Student: Which surface of the mRNA interferase YafQ does this nanobody cover?

Tutor: It covers a mostly helical face and the strand surface beside it, where aromatic, aliphatic, polar and charged side chains mingle. All structures here, and all verdicts on binding, are computed rather than measured.

Student: The target sequence is: MNSKQKKAKLPRKSDHTKQFEKDWVSLSHSGRYDMRALKNTMQLLTANDEPLPAEYKDHELNGEWADHRECHVGGDFLLIYRADDKEVVFVRAGTHSELF

The starting nanobody is: EVQLVESGGGLVQPGGSLRLSCAASGRTDSLGAMAWFRQAPGQEREFVAGINLVLGTTLYADSVRGRFTNSRDNSKNTLYLQMNSLRAEDTAVYYCAAKVFPSLSGRVRASDFDYWGQGTLVTVSS

The predicted pose of the binder on its target:
């Protein structure tokens, strides 16, 4: 019995901006944000097994954020990133008011 | 807010093996990376091995690559360092360290780490 072999996706190479590191430290220090949810989102994007689930509202940004994507980690908690099939770069994290 | 406790150090002969443990407690959900450093008498702390707790990637110093292995027990917030083929130059106090930001790329520096344990002594001697 022949079955088609599904082409396996490879995990992405990850990187981040300096501002993302600053965002991370600030968010972690405050204690008010679900850092586990952010970690889980980053794991999904790095693993590259499947598109983010619909509840993340993952979408492309425009203007000064051209070539960036935004997803909702939870409520008003956002992750801004760039990605293709080979790389993901984490750019910013925070609330909508903090980022825009 | 985070406490790190190392254990498993001791005296071992060259060529032997030893497993170190680092138990983390407190606000461990805030941690992004953990690592082992070591310090021989009269020397600066040097990076040995690390793990990115978010992405699961590991990094090893060239001097230990192939001989030491990091692993983690997620259910107990414990980092392990399996040390095989030990040599006299591996003699040092081994420290567990942790940092908030999940990055181990580039040159890993002790100053980048936020939390430290008290250390466990490993002696490799005939």
């Amino acid at each position: 019995m022949n079955s088609k072999q599904k082409k396996a996706k490879l995990p992405r190479k990850s990187d981040h901006t300096k501002q993302f590191e600053k965002d991370w430290v600030s968010l972690s220090h405050s204690g008010r944000y679900d850092m586990r949810a952010l970690k889980n989102t980053m794991q999904l994007l790095t693993a590259n097994d499947e598109p983010l689930p619909a509840e993340y509202k993952d979408h492309e940004l425009n203007g000064e954020w051209a070539d960036h994507r935004e997803c909702h980690v939870g409520g008003d908690f956002l992750l801004i990133y760039r990605a293709d099939d080979k790389e993901v770069v984490f750019v910013r994290a925070g609330t909508h008011s903090e980022l825009f | 807010e985070v406490q790190l406790v190392e254990s498993g150090g001791g005296l071992v002969q060259p060529g032997g093996s030893l497993r170190l443990s680092c138990a983390a407690s407190g606000r461990t959900d805030s941690l992004g990376a953990m690592a082992w450093f070591r310090q021989a008498p009269g020397q600066e702390r040097e990076f040995v091995a690390g793990i990115n707790l978010v992405l699961g990637t590991t990094l090893y110093a060239d001097s230990v690559r192939g001989r030491f292995t990091n692993s983690r027990d997620n259910s107990k917030n414990t980092l392990y360092l399996q040390m095989n083929s030990l040599r006299a130059e591996d003699t040092a106090v081994y420290y567990c360290a942790a940092k908030v930001f999940p990055s181990l790329s580039g040159r890993v520096r002790a100053s980048d780490f936020d939390y430290w344990g008290q250390g466990t002594l490993v002696t490799v001697s005939s």

Numbering runs sequentially along each chain, with no antibody scheme. What comes of D to E at position 29, N to R at position 52, K to A at position 99 and P to F at position 102?

Tutor: Computed binding goes down sharply, so the starting nanobody remains the working design. There, D29 in CDR1 makes a backbone hydrogen bond to target K39, and P102 in CDR3 rests on target W24. Binder N52 and K99 have no lasting target contact. The variant cannot be placed reliably, which leaves the cause open.

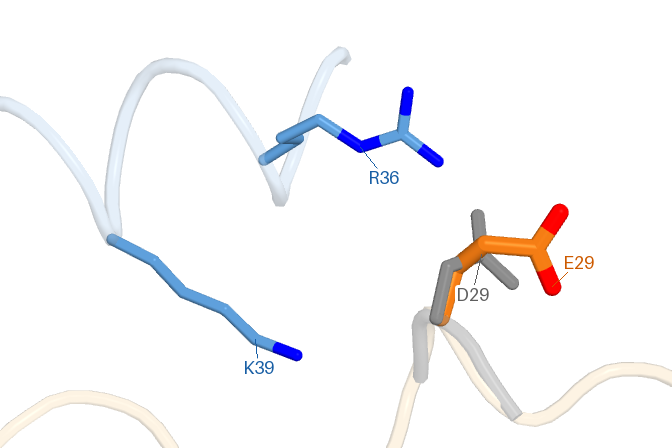
D to E at position 29 is overlaid on the earlier pose near target R36 and K39, with the old side chain gray, the new one orange and target residues blue. In every panel, a dashed line is a polar contact in that particular model; some don't hold up in repeat predictions, and the text doesn't count them.

Student: What about L to F at position 31 with F to I at position 101?

Tutor: That design underperforms in silico and is dropped. Binder L31 makes a backbone hydrogen bond to target K39, while F101, in CDR3, nestles against target H16, F20, E21 and W24. Isoleucine may be a poor substitute for a flat ring among those aromatics, but the new pose is uncertain and either edit could contribute.

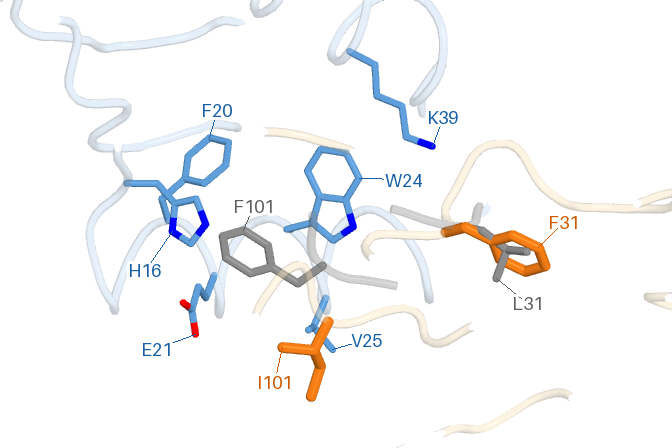
F to I at position 101 and L to F at position 31 appear with target H16, F20, W24 and K39.

Student: And V to A at position 100 with F to I at position 101?

Tutor: Computed binding falls steeply, and neither edit is kept. Binder V100 originally forms a backbone hydrogen bond to target W24. Alanine could make that bond too, but shrinking two neighboring side chains plausibly loosens the fit of CDR3. No dependable pose emerges to confirm this.

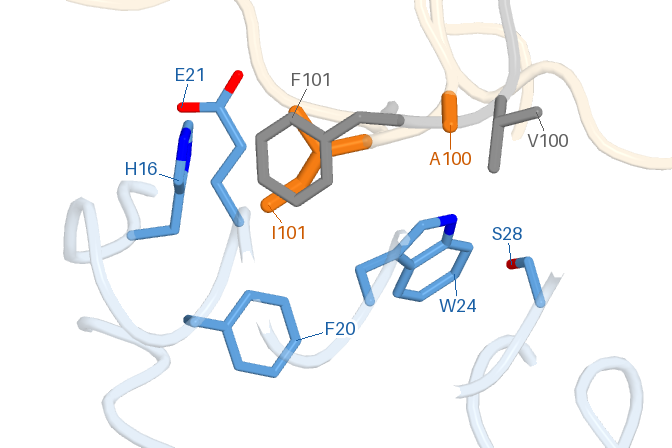
F to I at position 101 and V to A at position 100 are shown with target H16, F20, E21 and W24.

Student: How does L to Y at position 55 fare with L to F at position 104?

Tutor: It outperforms the start in silico and becomes the working design. In CDR2, L55 lies against target T46, whereas the longer tyrosine reaches target S14 as well. Binder position 104 has no consistent target contact with either side chain. The wider reach of tyrosine is thus the likelier explanation, though this design does not separate the edits.

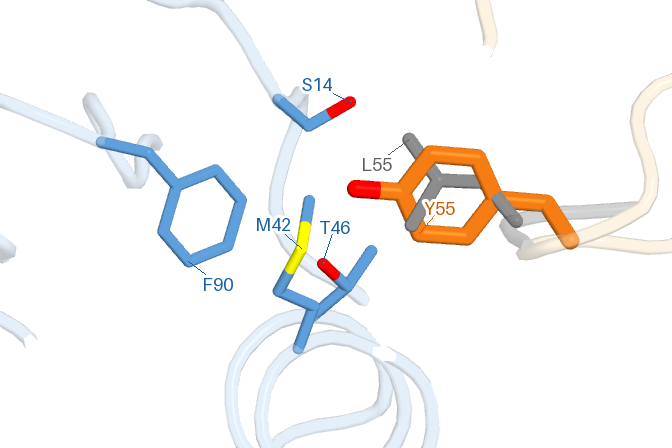
L to Y at position 55 is shown beside target S14, M42, T46 and F90.

Student: From there, what follows from R to K at position 27, L to D at position 31, L to F at position 53 and S to D at position 103?

Tutor: Computed binding drops a long way, so the working design stands. Binder R27 hydrogen-bonds to the backbone of target S28 and H29, and lysine loses that hold. Binder S103 only grazes target H16, while aspartate puts a negative charge near target E21, where repulsion is likely. Binder D31 retains the backbone bond to target K39, and F53 turns a faint contact into a backbone bond to target Q43. However, binder V54 loses its own bond to Q43, and Y55 leaves target T46.

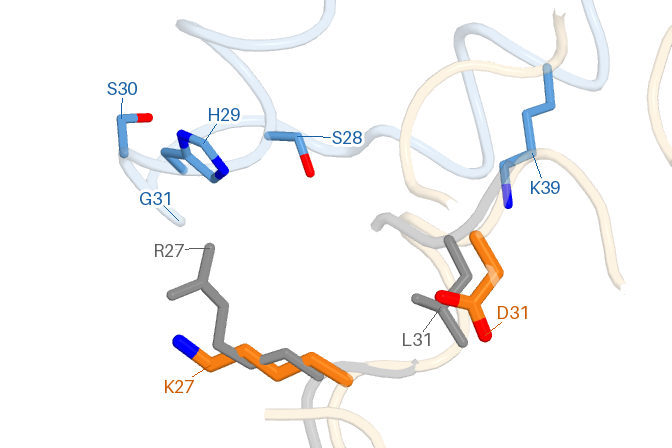
R to K at position 27 and L to D at position 31 appear with target S28, H29 and K39.

Student: What about R to K at position 27, D to M at position 29, Y to T at position 55 and F to I at position 101?

Tutor: This design underperforms heavily in silico and is set aside. It replaces the arginine bonded to target S28 and H29, the aspartate against target R36 and K39, and two interface rings. Removing the aspartate might ease repulsion from target D34, but any such benefit is outweighed. The new contacts cannot be predicted with confidence.

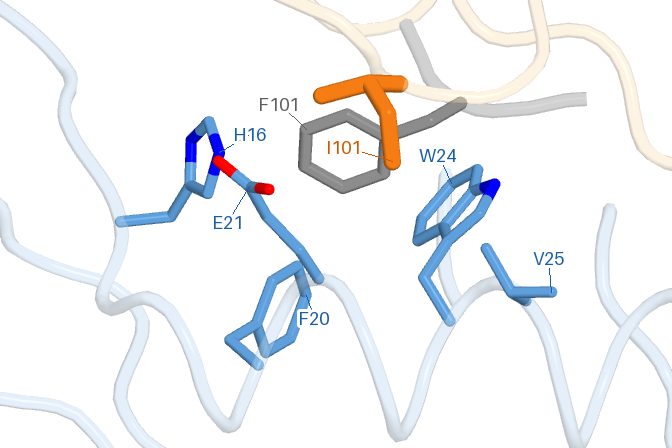
F to I at position 101 is shown among target H16, F20, E21, W24 and V25.

Student: Suppose the edits are L to F at position 53 and F to W at position 101?

Tutor: Computed binding goes down, and both are discarded. Binder position 53 still only skims target K39 and Q43. Tryptophan meets the same target residues as F101, and binder Y55 even gains a hydrogen bond to target S14. The contacts do not explain the decline.

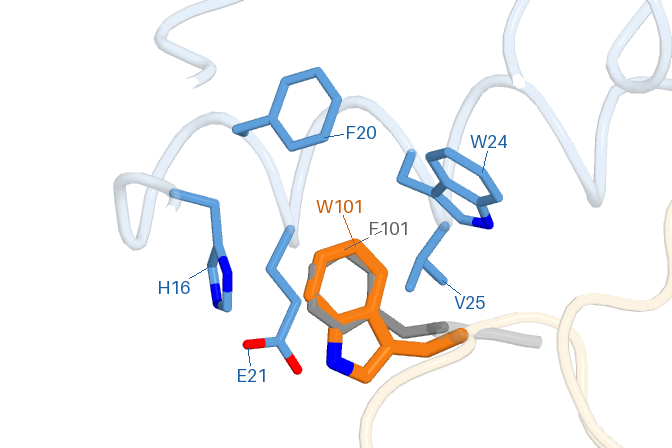
F to W at position 101 is drawn with target H16, F20, E21, W24 and V25.

Student: What happens with S to M at position 30 and S to W at position 103?

Tutor: Computed binding goes up, and both edits join the working design. Each serine makes only glancing contact. Now M30 in CDR1 lies along target S28 and H29, while W103 in CDR3 covers target H16, M42 and F90. Burying more nonpolar surface probably helps, as a broad indole ring suits methionine and aromatic neighbors, but this design cannot apportion the gain.

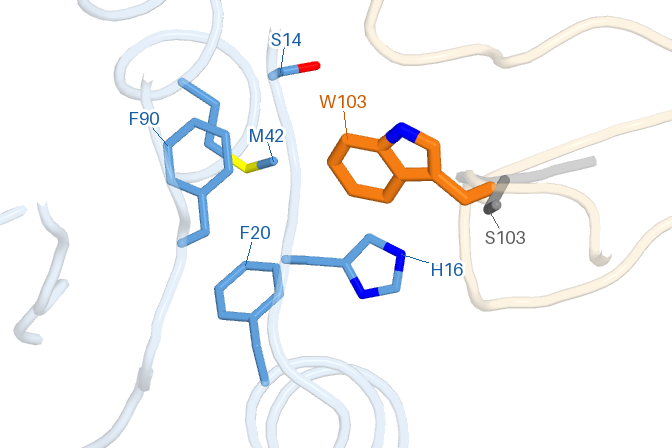
S to W at position 103 appears with target S14, H16, F20, M42 and F90.

Student: How about R to L at position 27, V to H at position 54, Y to F at position 55 and W to T at position 103?

Tutor: It underperforms by a wide margin in silico, so nothing carries forward. In the working design, R27 is only lightly engaged, but V54 fits against target W24 and K39, and Y55 hydrogen-bonds to target T46. Histidine may crowd the valine's site, phenylalanine lacks the tyrosine hydroxyl, and threonine offers much less surface than tryptophan. Without a trustworthy pose, these remain guesses.

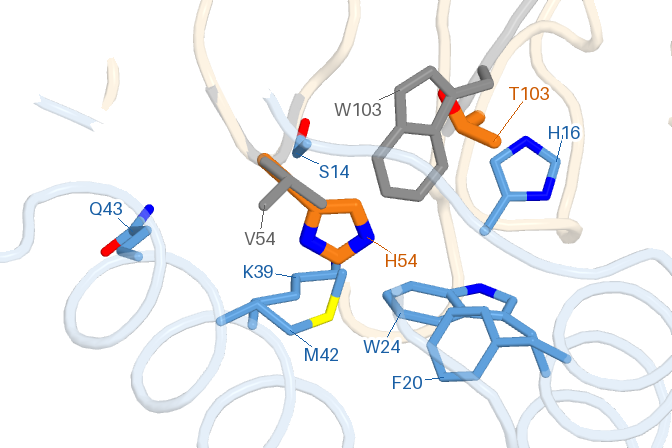
V to H at position 54 and W to T at position 103 are overlaid on the earlier pose near target H16, W24, K39 and M42.

Student: And M to S at position 30 with P to F at position 102?

Tutor: Computed binding is about level, and the working design stays. Where proline meets only target W24, binder F102 adds target F20 and M42, and binder D29 gains a salt bridge to target R36. Meanwhile, serine gives up the methionine's packing, and binder W103 loses target M42 and F90. Gains and losses appear to cancel.

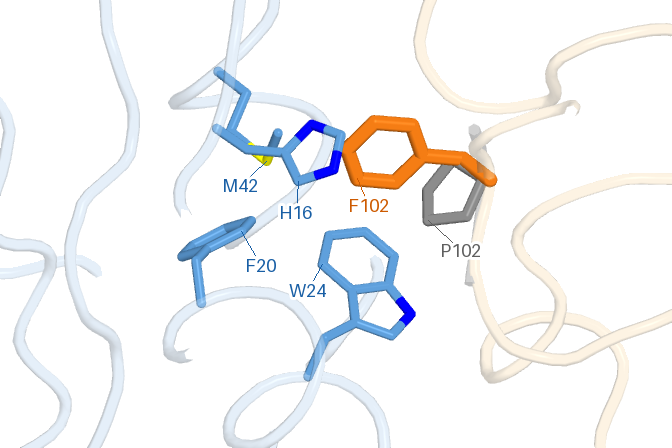
P to F at position 102 is shown with target H16, F20, W24 and M42.

Student: What of R to K at position 27, Y to S at position 55, V to A at position 100 and F to I at position 101?

Tutor: Computed binding goes far down, and the edits are rejected. The binder gives up one ring against target S14 and T46 and another beside target F20 and W24, and its placement becomes uncertain. Each design with I101 has underperformed in silico, which casts suspicion on that edit, although it never appears alone.

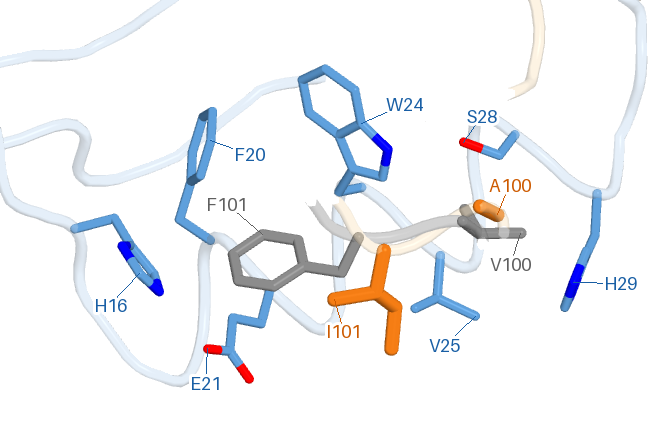
F to I at position 101 and V to A at position 100 appear near target F20, W24, V25 and S28.

Student: What do D to N at position 29 and Y to F at position 115 do?

Tutor: The design roughly ties in silico and is not adopted. Binder N29 loses the backbone bond to target K39 and merely brushes that area. In CDR3, Y115 has a marginal contact with target H29, and F115 has no steady one. Neither original contact seems essential.

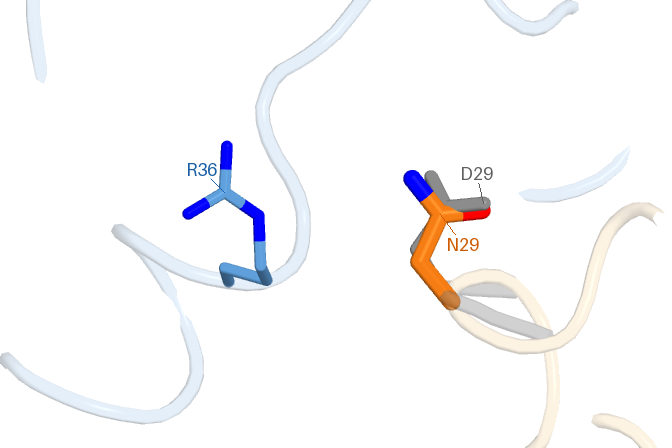
D to N at position 29 is shown beside target R36.

Student: How does A to G at position 33 fare with P to F at position 102?

Tutor: Computed binding is essentially unchanged, and so the working design remains. Binder position 33 stays off the interface, and R27 gains a hydrogen bond to the backbone of target H29. Binder F102 again extends from target W24 to F20 and M42, and again binder W103 loses target M42 and F90. The repetition suggests that these adjacent rings compete for one patch.

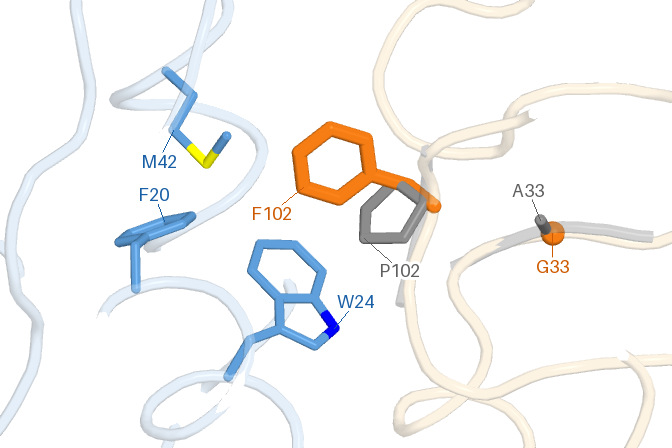
P to F at position 102 and A to G at position 33 are drawn with target F20, W24 and M42.

Student: What about V to M at position 100 and F to K at position 101?

Tutor: That design underperforms severely in silico and is dropped. Binder M100 keeps the backbone bond to target W24 and adds contact with target S28 and H29. Binder K101 forms a salt bridge with target E21 and leans on target V25, but the ring's aromatic packing is gone, and binder W103 loses target M42 and F90. A salt bridge, which must compete with water, probably cannot repay those losses.

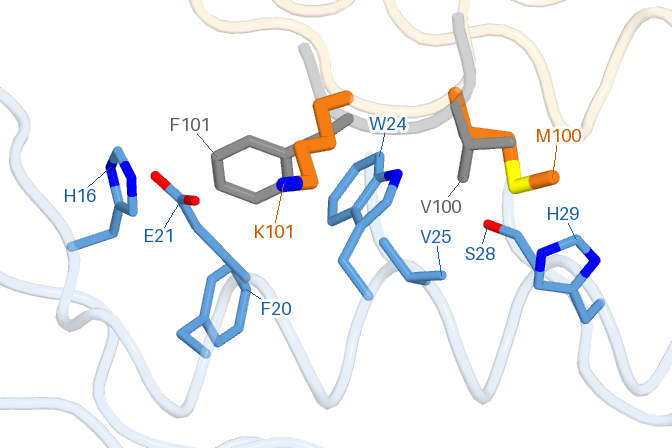
F to K at position 101 and V to M at position 100 appear with target F20, E21, W24, V25 and H29.

Student: And V to E at position 54 with Y to E at position 115?

Tutor: Computed binding declines sharply, so neither stays. Binder E54 pairs with the charge of target K39, but lacks valine's contact with target W24 and backbone bond to target Q43. Binder E115 loses a faint contact with target H29. Elsewhere, binder Y55 loses target S14 and its hydrogen bond to T46, and binder V100 loses its bond to target W24. The new charge pair may come at the expense of the surrounding fit.

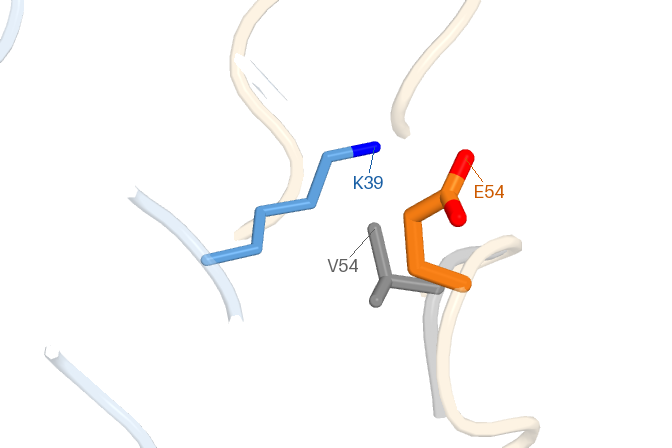
V to E at position 54 is shown near target K39, with the old binder overlaid on the new pose.

Student: What comes of L to I at position 31, G to D at position 56, P to F at position 102 and W to S at position 103?

Tutor: It outperforms the working design in silico and takes its place. Binder F102 now spans target H16, F20, W24 and M42, while S103 gives up tryptophan's packing and just grazes H16. Binder I31 and D56 make no steady target contact, and binder positions 29 and 31 both lose their backbone bonds to target K39. A small neighbor may let F102 settle in. Still, four edits arrive together, and the very first variant also pairs F102 with S103 yet fares poorly, so context matters.

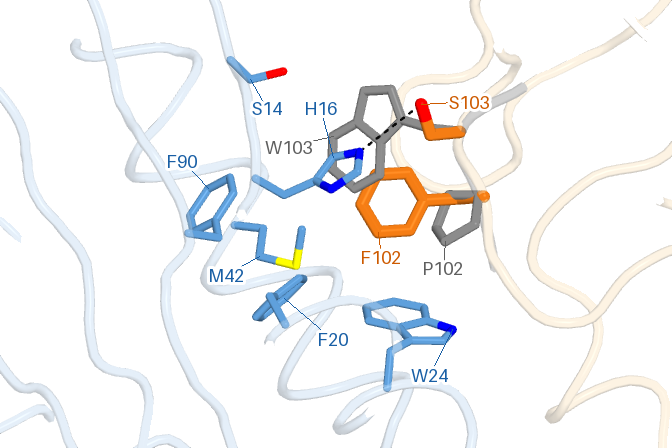
P to F at position 102 and W to S at position 103 appear with target H16, F20, W24, M42 and F90.

Student: How about M to S at position 30 with Y to L at position 55?

Tutor: Computed binding goes down, so methionine and tyrosine stay. Serine trades packing against target S28 and H29 for a light touch on S28. Leucine still meets target T46, but loses the hydrogen bond to it and the reach to target S14 and Q43. Either loss could matter.

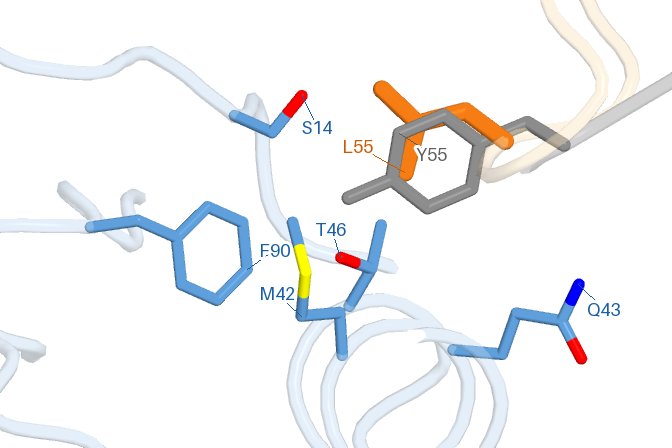
Y to L at position 55 is drawn with target S14, M42, Q43, T46 and F90.

Student: Which design is best overall?

Tutor: It is the working design carrying M30, I31, Y55, D56, F102 and F104, which far outperforms the start in silico and has a confidently predicted interface. Its sequence is: EVQLVESGGGLVQPGGSLRLSCAASGRTDMIGAMAWFRQAPGQEREFVAGINLVYDTTLYADSVRGRFTNSRDNSKNTLYLQMNSLRAEDTAVYYCAAKVFFSFSGRVRASDFDYWGQGTLVTVSS

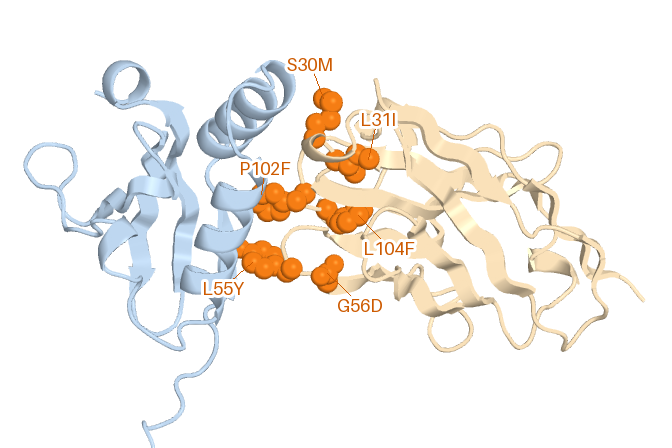
The whole final complex shows the target in pale blue and the binder in pale orange, with side chains that differ from the start as orange spheres.

Student: So what does this target want from a binder?

Tutor: The predictions favor aromatic rings from CDR3 against target H16, F20, W24 and M42: phenylalanine at binder positions 101 and 102, with a small residue at 103. Around that core, they favor binder V100 bonded through its backbone to target W24, compact V54 against target W24 and K39, and Y55 offering a ring and a hydroxyl near target S14, Q43 and T46. At the edge, binder M30 covers target S28 and H29, and R27 bonds to the backbone of S28.

They disfavor designs that replace binder F101, put a negative charge near target E21, or exchange nonpolar packing at binder positions 54 or 101 for a salt bridge. Bulky rings at both 102 and 103 bring no computed gain. Because the edits come in groups, these preferences are inferred from patterns across designs.